# Nanobody substitutions against a Geodermatophilus DUF317 protein

The target is a DUF317 domain-containing protein from Geodermatophilus.

Target sequence: MTSWWRRYDEPRQVEVRHDDGRWIPGLASGWTFAEGGWRCHVTYTAAVGSTFLRAVDPDHVREIAPRSARCGAP

Starting nanobody, numbered sequentially along the chain: QVQLQESGGGLVQPGGSLRLSCAASGSTSSIFSMGWYRQAPGKQRELVAAIIFGDRTVYADSVKGRFTISRDNAKNTVYLQMNSLKPEDTAVYYCTAFSVRDTAYYWGQGTQVTVSS

Structure prediction before any mutation:
Amino acid sequence: MTSWWRRYDEPRQVEVRHDDGRWIPGLASGWTFAEGGWRCHVTYTAAVGSTFLRAVDPDHVREIAPRSARCGAP
Amino acid sequence: QVQLQESGGGLVQPGGSLRLSCAASGSTSSIFSMGWYRQAPGKQRELVAAIIFGDRTVYADSVKGRFTISRDNAKNTVYLQMNSLKPEDTAVYYCTAFSVRDTAYYWGQGTQVTVSS
């Protein structure tokens, strides 16, 4: 089995697609890779008292600024 | 498969302290992160604290400065030191772990923490 990971030196500002379809500001800490594919590890608050740490599919995370470098897999 | 076992919950007075422990067993070699969520009656489960990417810690704002997460790498065990406890910290606390190999989160059965006012 092959798996590995990469941590950002500083958390990156991203948007995360929440279960209800909204794109919510959050912080990306880095990526993991396994046979199930890439996952971005993100922390975000969907509502007061509703904070999540999740490993999300690449299609569910994006950089906030469209002209800057994208949040992507290493 | 990964199995998680919490311990250390109980009844404590406001201002008191508790230390939760969570031991991981089974296929632990690919455990990437460990942490704690909590759920109070009638509320949704929320992140409390986690250690990810080896040594990076994450805390919910409501517990920063009062709770400290730590890990004993040799034992695949994570701890949550809870100080200055408040009635609003009353909840079932769940240990969680992410396995890179399985690309999945695992959850413990939970341990009750009750802070009586």

All structures and outcomes here are model predictions, not experimental measurements.

## Step 1: p.Phe53Met/p.Arg56Leu/p.Phe98Lys

In the binder's CDR2, Phe53 rests on a broad target patch including Trp5, Arg7 and Trp31, while Arg56 lies beside target Arg7 and hydrogen-bonds to nearby backbone. Phe98 in CDR3 touches target His41 and Ala55. Predicted binding is much weaker than for the starting design, which remains the baseline. No reliable pose emerges, though burying a lysine is one plausible cost.

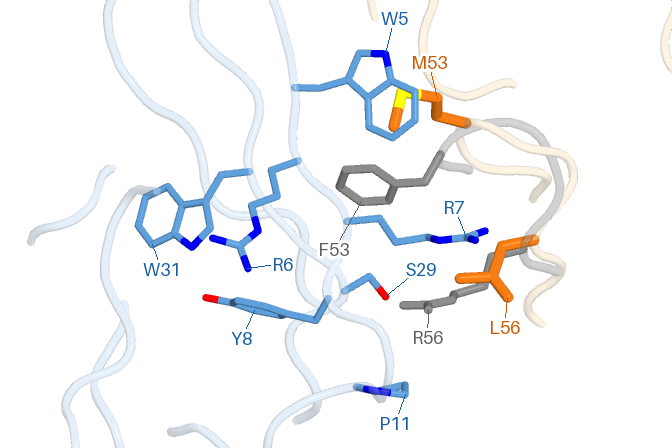
p.Phe53Met/p.Arg56Leu overlaid on the earlier pose near target Trp5, Arg7 and Ser29, with old side chains gray, new ones orange and target residues blue. Each close-up shows one of several predicted models, with close polar atoms joined by dashes; the text goes by what most predictions agree on, which may be fewer bonds.

## Step 2: p.Phe53Tyr/p.Val100Ile/p.Tyr105Leu

Alongside Phe53, this changes CDR3 residues Val100, which touches target Ser3 and Thr32, and Tyr105, which hydrogen-bonds to target Leu53's backbone and leans on target Arg54. The set is predicted to weaken binding sharply. The complex is unresolved, but leucine cannot supply a side-chain hydrogen bond.

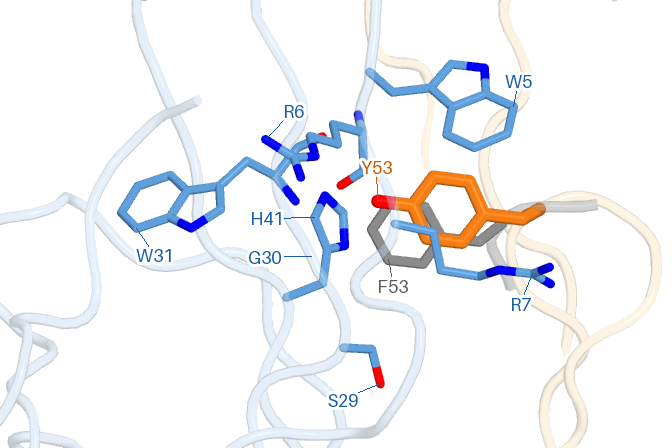
p.Phe53Tyr overlaid on the earlier pose, with target Trp5, Arg7 and Trp31.

## Step 3: p.Phe32His/p.Tyr105Met

CDR1's Phe32 sits against target Trp5, Thr32 and His41, and Tyr105 again gives up its hydroxyl. Predicted binding is far weaker, with no dependable pose. A more polar ring at 32 or the missing tyrosine could be responsible.

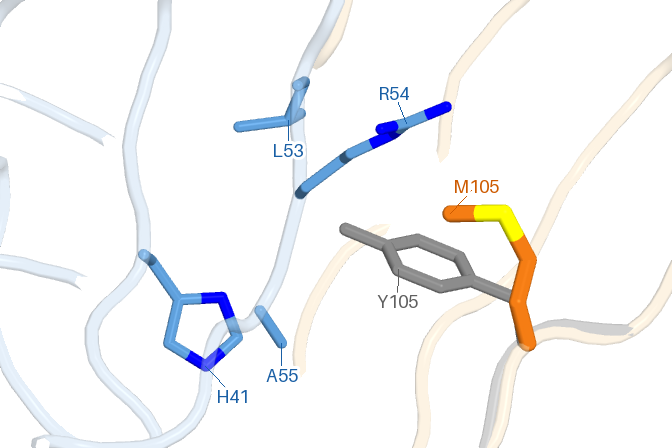
p.Tyr105Met overlaid on the earlier pose, with target Leu53 and Arg54.

## Step 4: p.Ser30Phe/p.Ala50Trp

Ser30 in CDR1 has no stable target contact, and Ala50 in CDR2 only grazes target Leu53. These aromatic replacements are predicted to diminish binding greatly. The binder finds no convincing placement, perhaps because tryptophan overfills the space at 50.

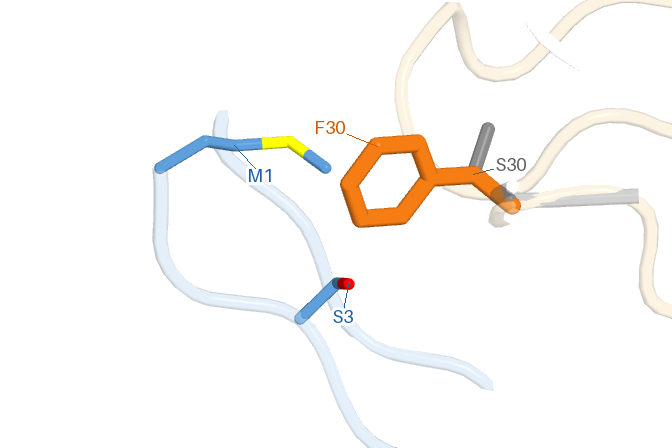
p.Ser30Phe overlaid on the earlier pose, with target Met1 and Ser3.

## Step 5: p.Phe98Met/p.Arg101Ser/p.Tyr105Ile

In CDR3, Phe98 and Tyr105 cover the target's His41 and Leu53–Ala55 region, while Arg101 brushes target Ala34. Predicted binding is weaker. Met98 only skims target His41, Ser101 skims target Ser3, and Ile105 loses steady contact. Removing both rings probably leaves this surface poorly covered.

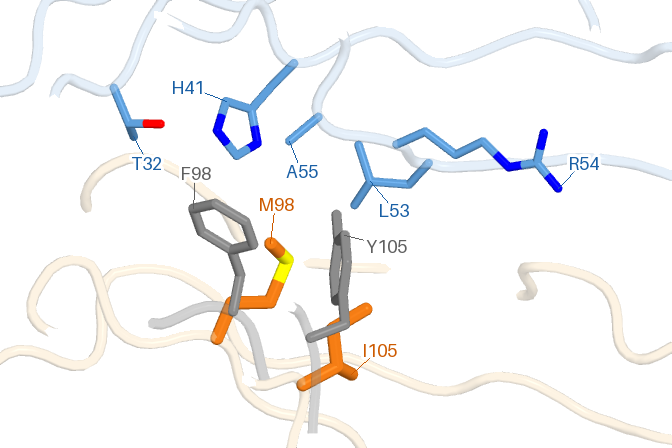
p.Phe98Met/p.Tyr105Ile with target His41, Leu53 and Ala55.

## Step 6: p.Arg56Ala/p.Arg101Phe

Binder Arg56 lies against the like-charged target Arg7 and hydrogen-bonds to the backbone of target Tyr8, Asp9 and Ser29; binder Arg101 is peripheral. The pair is predicted to weaken binding. Phe101 reaches target Met1, but Ala56 hardly meets target Arg7. Any relief from repulsion may be outweighed by lost packing and hydrogen bonds.

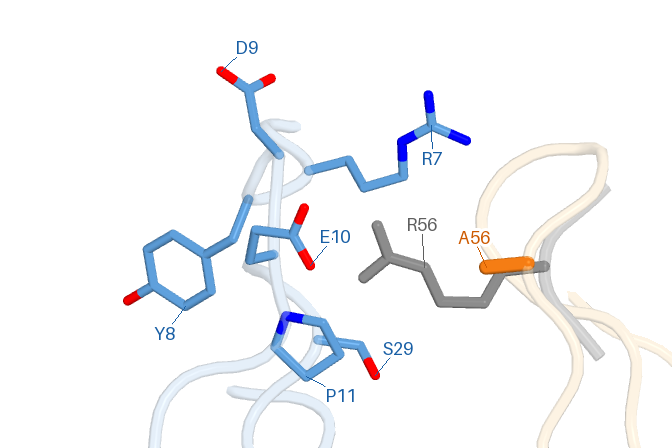
p.Arg56Ala with target Arg7, Tyr8, Asp9 and Ser29.

## Step 7: p.Ala50Thr

Binder Ala50, at the edge of contact with target Leu53, gains a branched, polar side chain. This is predicted to diminish binding. Thr50 now presses on that leucine, and binder Ile52 and Val58 gain contacts while Val100 leaves target Ser3. The contacts do not explain the decline, though this position may favor a small residue.

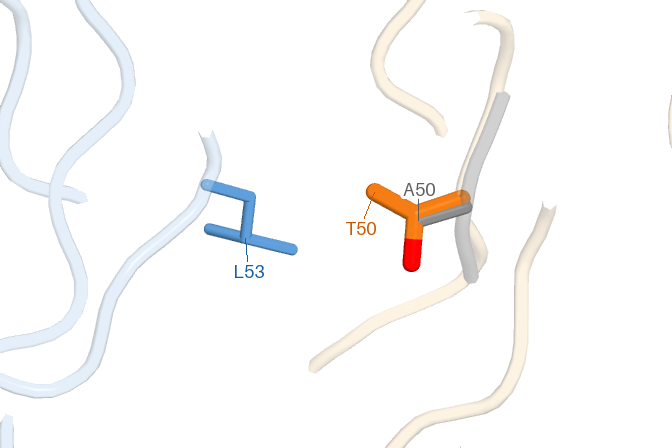
p.Ala50Thr beside target Leu53.

## Step 8: p.Asp55Arg/p.Val100Asn/p.Tyr105Asn

CDR2's Asp55 forms a salt bridge with target Arg7, while binder Val100 and Tyr105 lie against target strands. Predicted binding is much weaker, and no pose is trustworthy. Turning attraction into repulsion at 55 is a likely contributor, although either asparagine could also hurt.

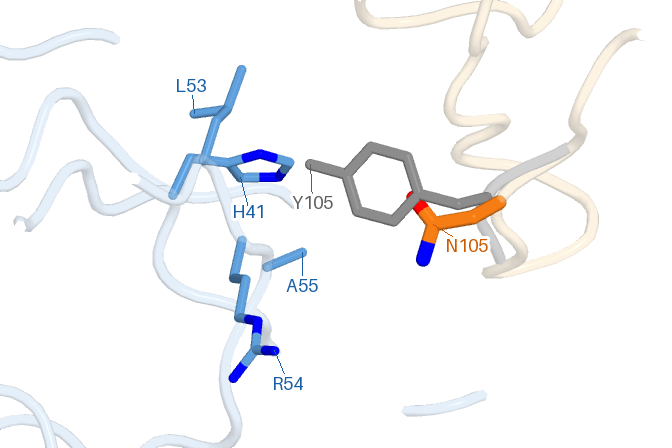
p.Tyr105Asn overlaid on the earlier pose, with target Leu53 and Arg54.

## Step 9: p.Tyr105Val

Binder Tyr105 alone changes, removing the side chain that reaches target Leu53's backbone and Arg54. The substitution is predicted to weaken binding severely, leaving no reliable pose. Valine lacks both the reach and the hydroxyl, suggesting that tyrosine is an anchor whose loss could also account for earlier declines.

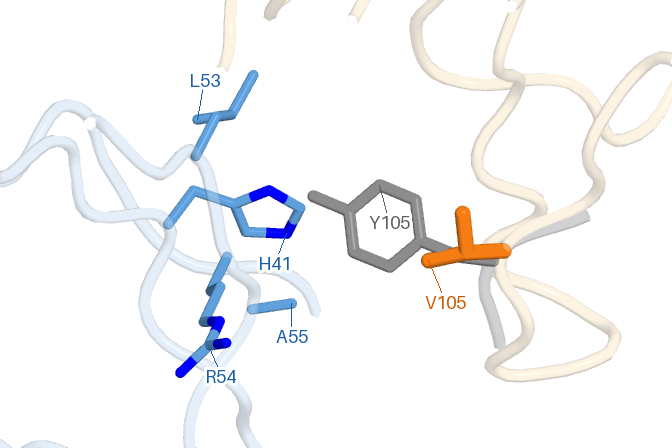
p.Tyr105Val with target Leu53, Arg54 and Ala55.

## Step 10: p.Phe53Leu/p.Thr103Asp

Binder Phe53 spans the target patch around Trp5 and Trp31, and Thr103 in CDR3 touches target Arg39. Together the substitutions are predicted to strengthen binding, and both enter the baseline. Binder Leu53 retains contact with target Trp5 and makes a backbone hydrogen bond to target Arg7, while Asp103 forms a salt bridge with target Arg39. Binder Ile52 also reaches target Ser29. Closer seating and charge pairing may both contribute.

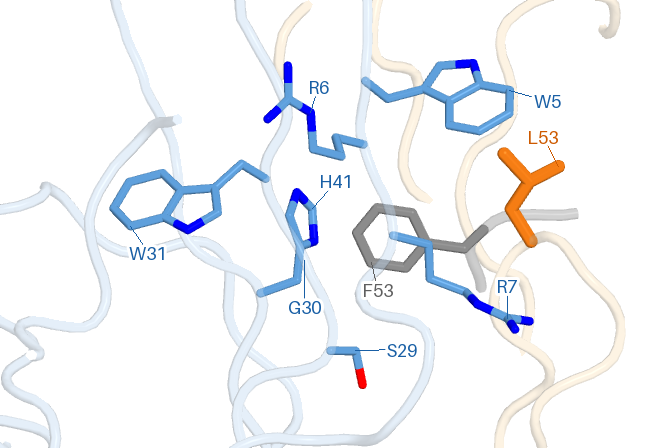
p.Phe53Leu with target Trp5, Arg7 and Trp31.

## Step 11: p.Phe32His/p.Gly54Ile/p.Phe98Leu

Binder Phe32 and Phe98 both contact target Thr32 and His41, while Gly54 in CDR2 grazes target Arg7. Predicted binding is far weaker than the baseline's. Without a credible pose, lost phenylalanine packing and strain from replacing a flexible glycine both remain possible causes.

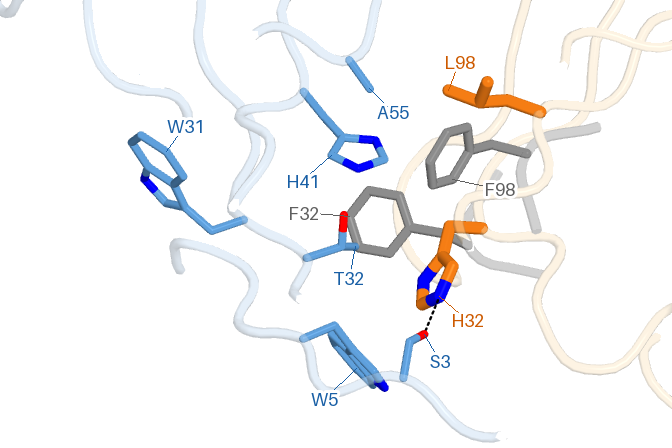
p.Phe32His/p.Phe98Leu with target Trp5, Thr32 and His41.

## Step 12: p.Arg56Leu

Binder Arg56 touches target Arg7, Glu10 and Pro11 and still hydrogen-bonds to nearby backbone. Leucine is predicted to boost binding and joins the baseline. It gives up those hydrogen bonds but nestles against target Arg7, Pro11 and Ser29, while binder Phe32 gains target Gly30. It probably removes repulsion while keeping bulk that alanine lacks. Its presence in step 1 shows how a combination can hide a useful substitution.

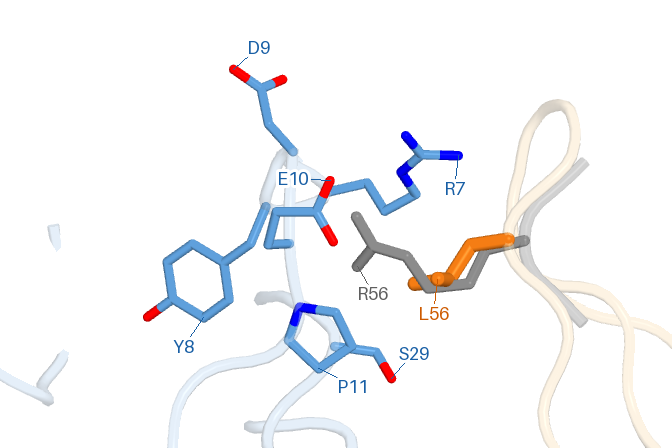
p.Arg56Leu with target Arg7, Pro11 and Ser29.

## Step 13: p.Arg101Lys

Binder Arg101 has only glancing contact with target Ala34. Predicted binding is essentially unchanged, so the baseline keeps arginine. Lys101 makes no lasting contact, consistent with a position that contributes little.

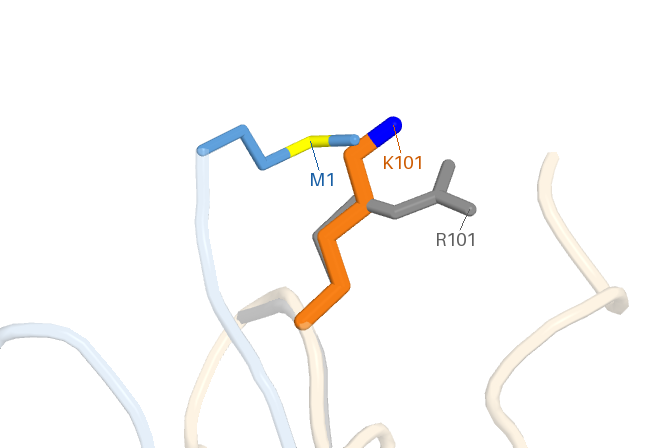
p.Arg101Lys with target Met1.

## Step 14: p.Leu53Phe

Binder Leu53, which touches target Trp5 and Arg7 and hydrogen-bonds through its backbone to the latter, reverts to phenylalanine. The reversal is predicted to diminish binding greatly. The ring regains its broad footprint, but the hydrogen bond disappears, binder Ile52 loses target Arg7 and Ser29, and binder Phe32 loses target Gly30. The larger side chain seems to hold its neighbors away, supporting a role for leucine in step 10.

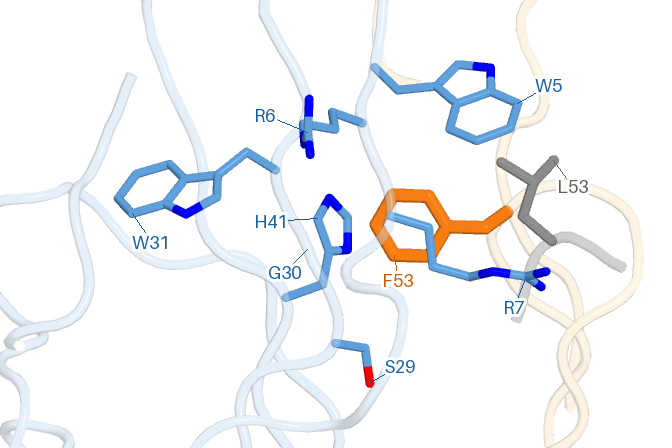
p.Leu53Phe with target Trp5, Arg7, Ser29 and Trp31.

## Step 15: p.Val100Asn

Binder Val100 now lies against target Trp5 and Thr32. With asparagine, predicted binding is much weaker. Asn100 hydrogen-bonds to target Phe33's backbone, but the valine's packing is gone and binder Asp103 loses target Ala34. The new bond apparently cannot repay the loss of nonpolar contact.

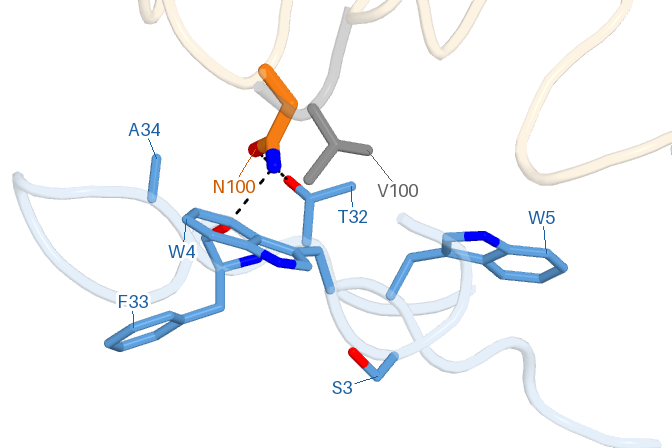
p.Val100Asn with target Trp5, Thr32 and Phe33.

## Step 16: p.Thr28Ile/p.Leu56Tyr/p.Ser99Asp

Thr28 in CDR1 and Ser99 in CDR3 have no steady target contacts, while binder Leu56 meets target Arg7, Pro11 and Ser29. The combination is predicted to strengthen binding and becomes the baseline. Tyr56 keeps the same partners, Ile28 and Asp99 remain without stable contacts, and binder Ser30 gains target Trp5. An aromatic face may suit arginine and proline, but indirect effects on the loops could also explain the gain.

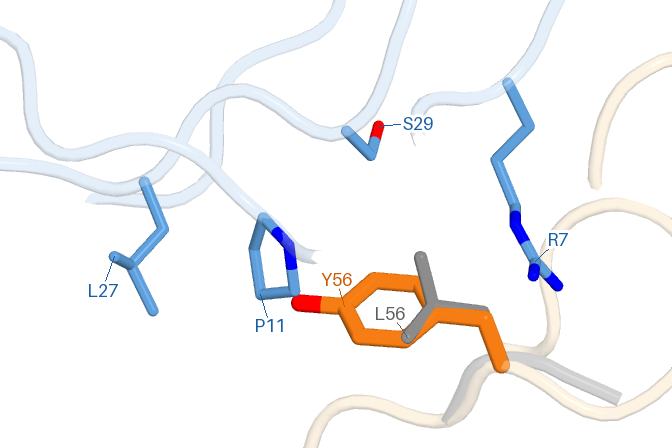
p.Leu56Tyr with target Arg7, Pro11 and Ser29.

## Step 17: p.Leu53Val/p.Asp103Trp

Binder Leu53 sits against target Trp5 and Arg7, and Asp103 pairs with target Arg39. These replacements are predicted to weaken binding sharply, and no dependable pose remains. Tryptophan cannot form the salt bridge and valine may be too short, but their effects are not separated.

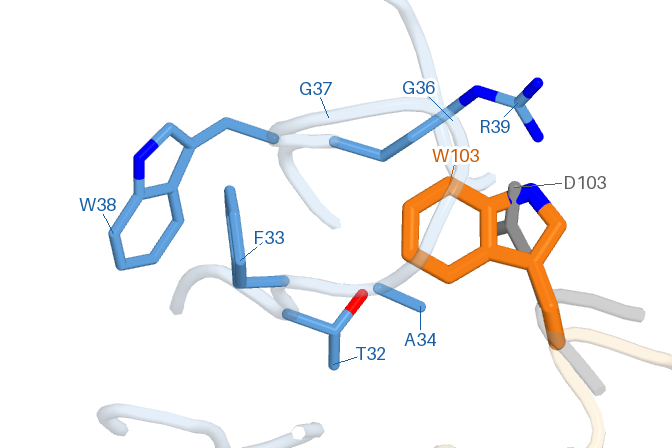
p.Asp103Trp with target Ala34 and Arg39.

## The resulting design

The best design is the step 16 baseline, carrying p.Thr28Ile/p.Phe53Leu/p.Arg56Tyr/p.Ser99Asp/p.Thr103Asp. Its interface is modelled with confidence, and its predicted binding is far stronger than the starting nanobody's.

Final sequence: QVQLQESGGGLVQPGGSLRLSCAASGSISSIFSMGWYRQAPGKQRELVAAIILGDYTVYADSVKGRFTISRDNAKNTVYLQMNSLKPEDTAVYYCTAFDVRDDAYYWGQGTQVTVSS

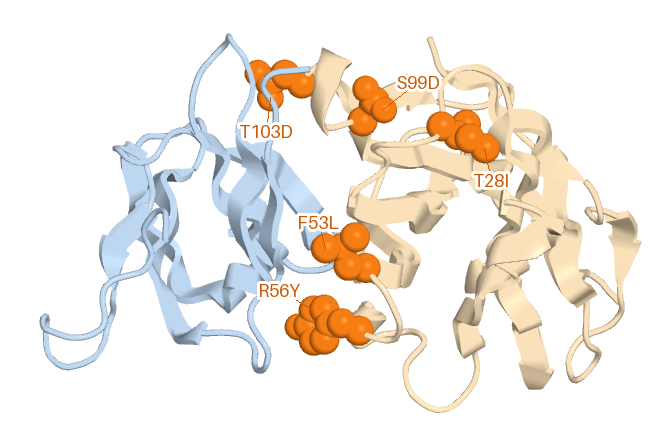
The final complex, with the target pale blue, the binder pale orange and side chains that differ from the start as orange spheres.

## What the predictions favor

Around target Trp5 and Arg7, the predictions favor leucine over phenylalanine at binder position 53, and a sizeable uncharged residue, leucine or tyrosine, at 56. Binder Asp55 and Asp103 complement target Arg7 and Arg39, although neither is tested alone.

Across target Trp5, Thr32 and His41, the favored surface is nonpolar: binder Phe32, Phe98 and Val100, with direct evidence only for the valine. Binder Tyr105 supplies a hydrogen bond to target Leu53's backbone, and every variant replacing it has weaker predicted binding. Framework residues Tyr37, Glu46 and Leu47, never varied here, hold the target's Gly49–Leu53 stretch.

The predictions discourage enlarging binder Ala50, putting asparagine at 100 or placing positive charge beside target Arg7. They reward side chains that fit and let their neighbors settle, even when a larger residue would touch more of the target.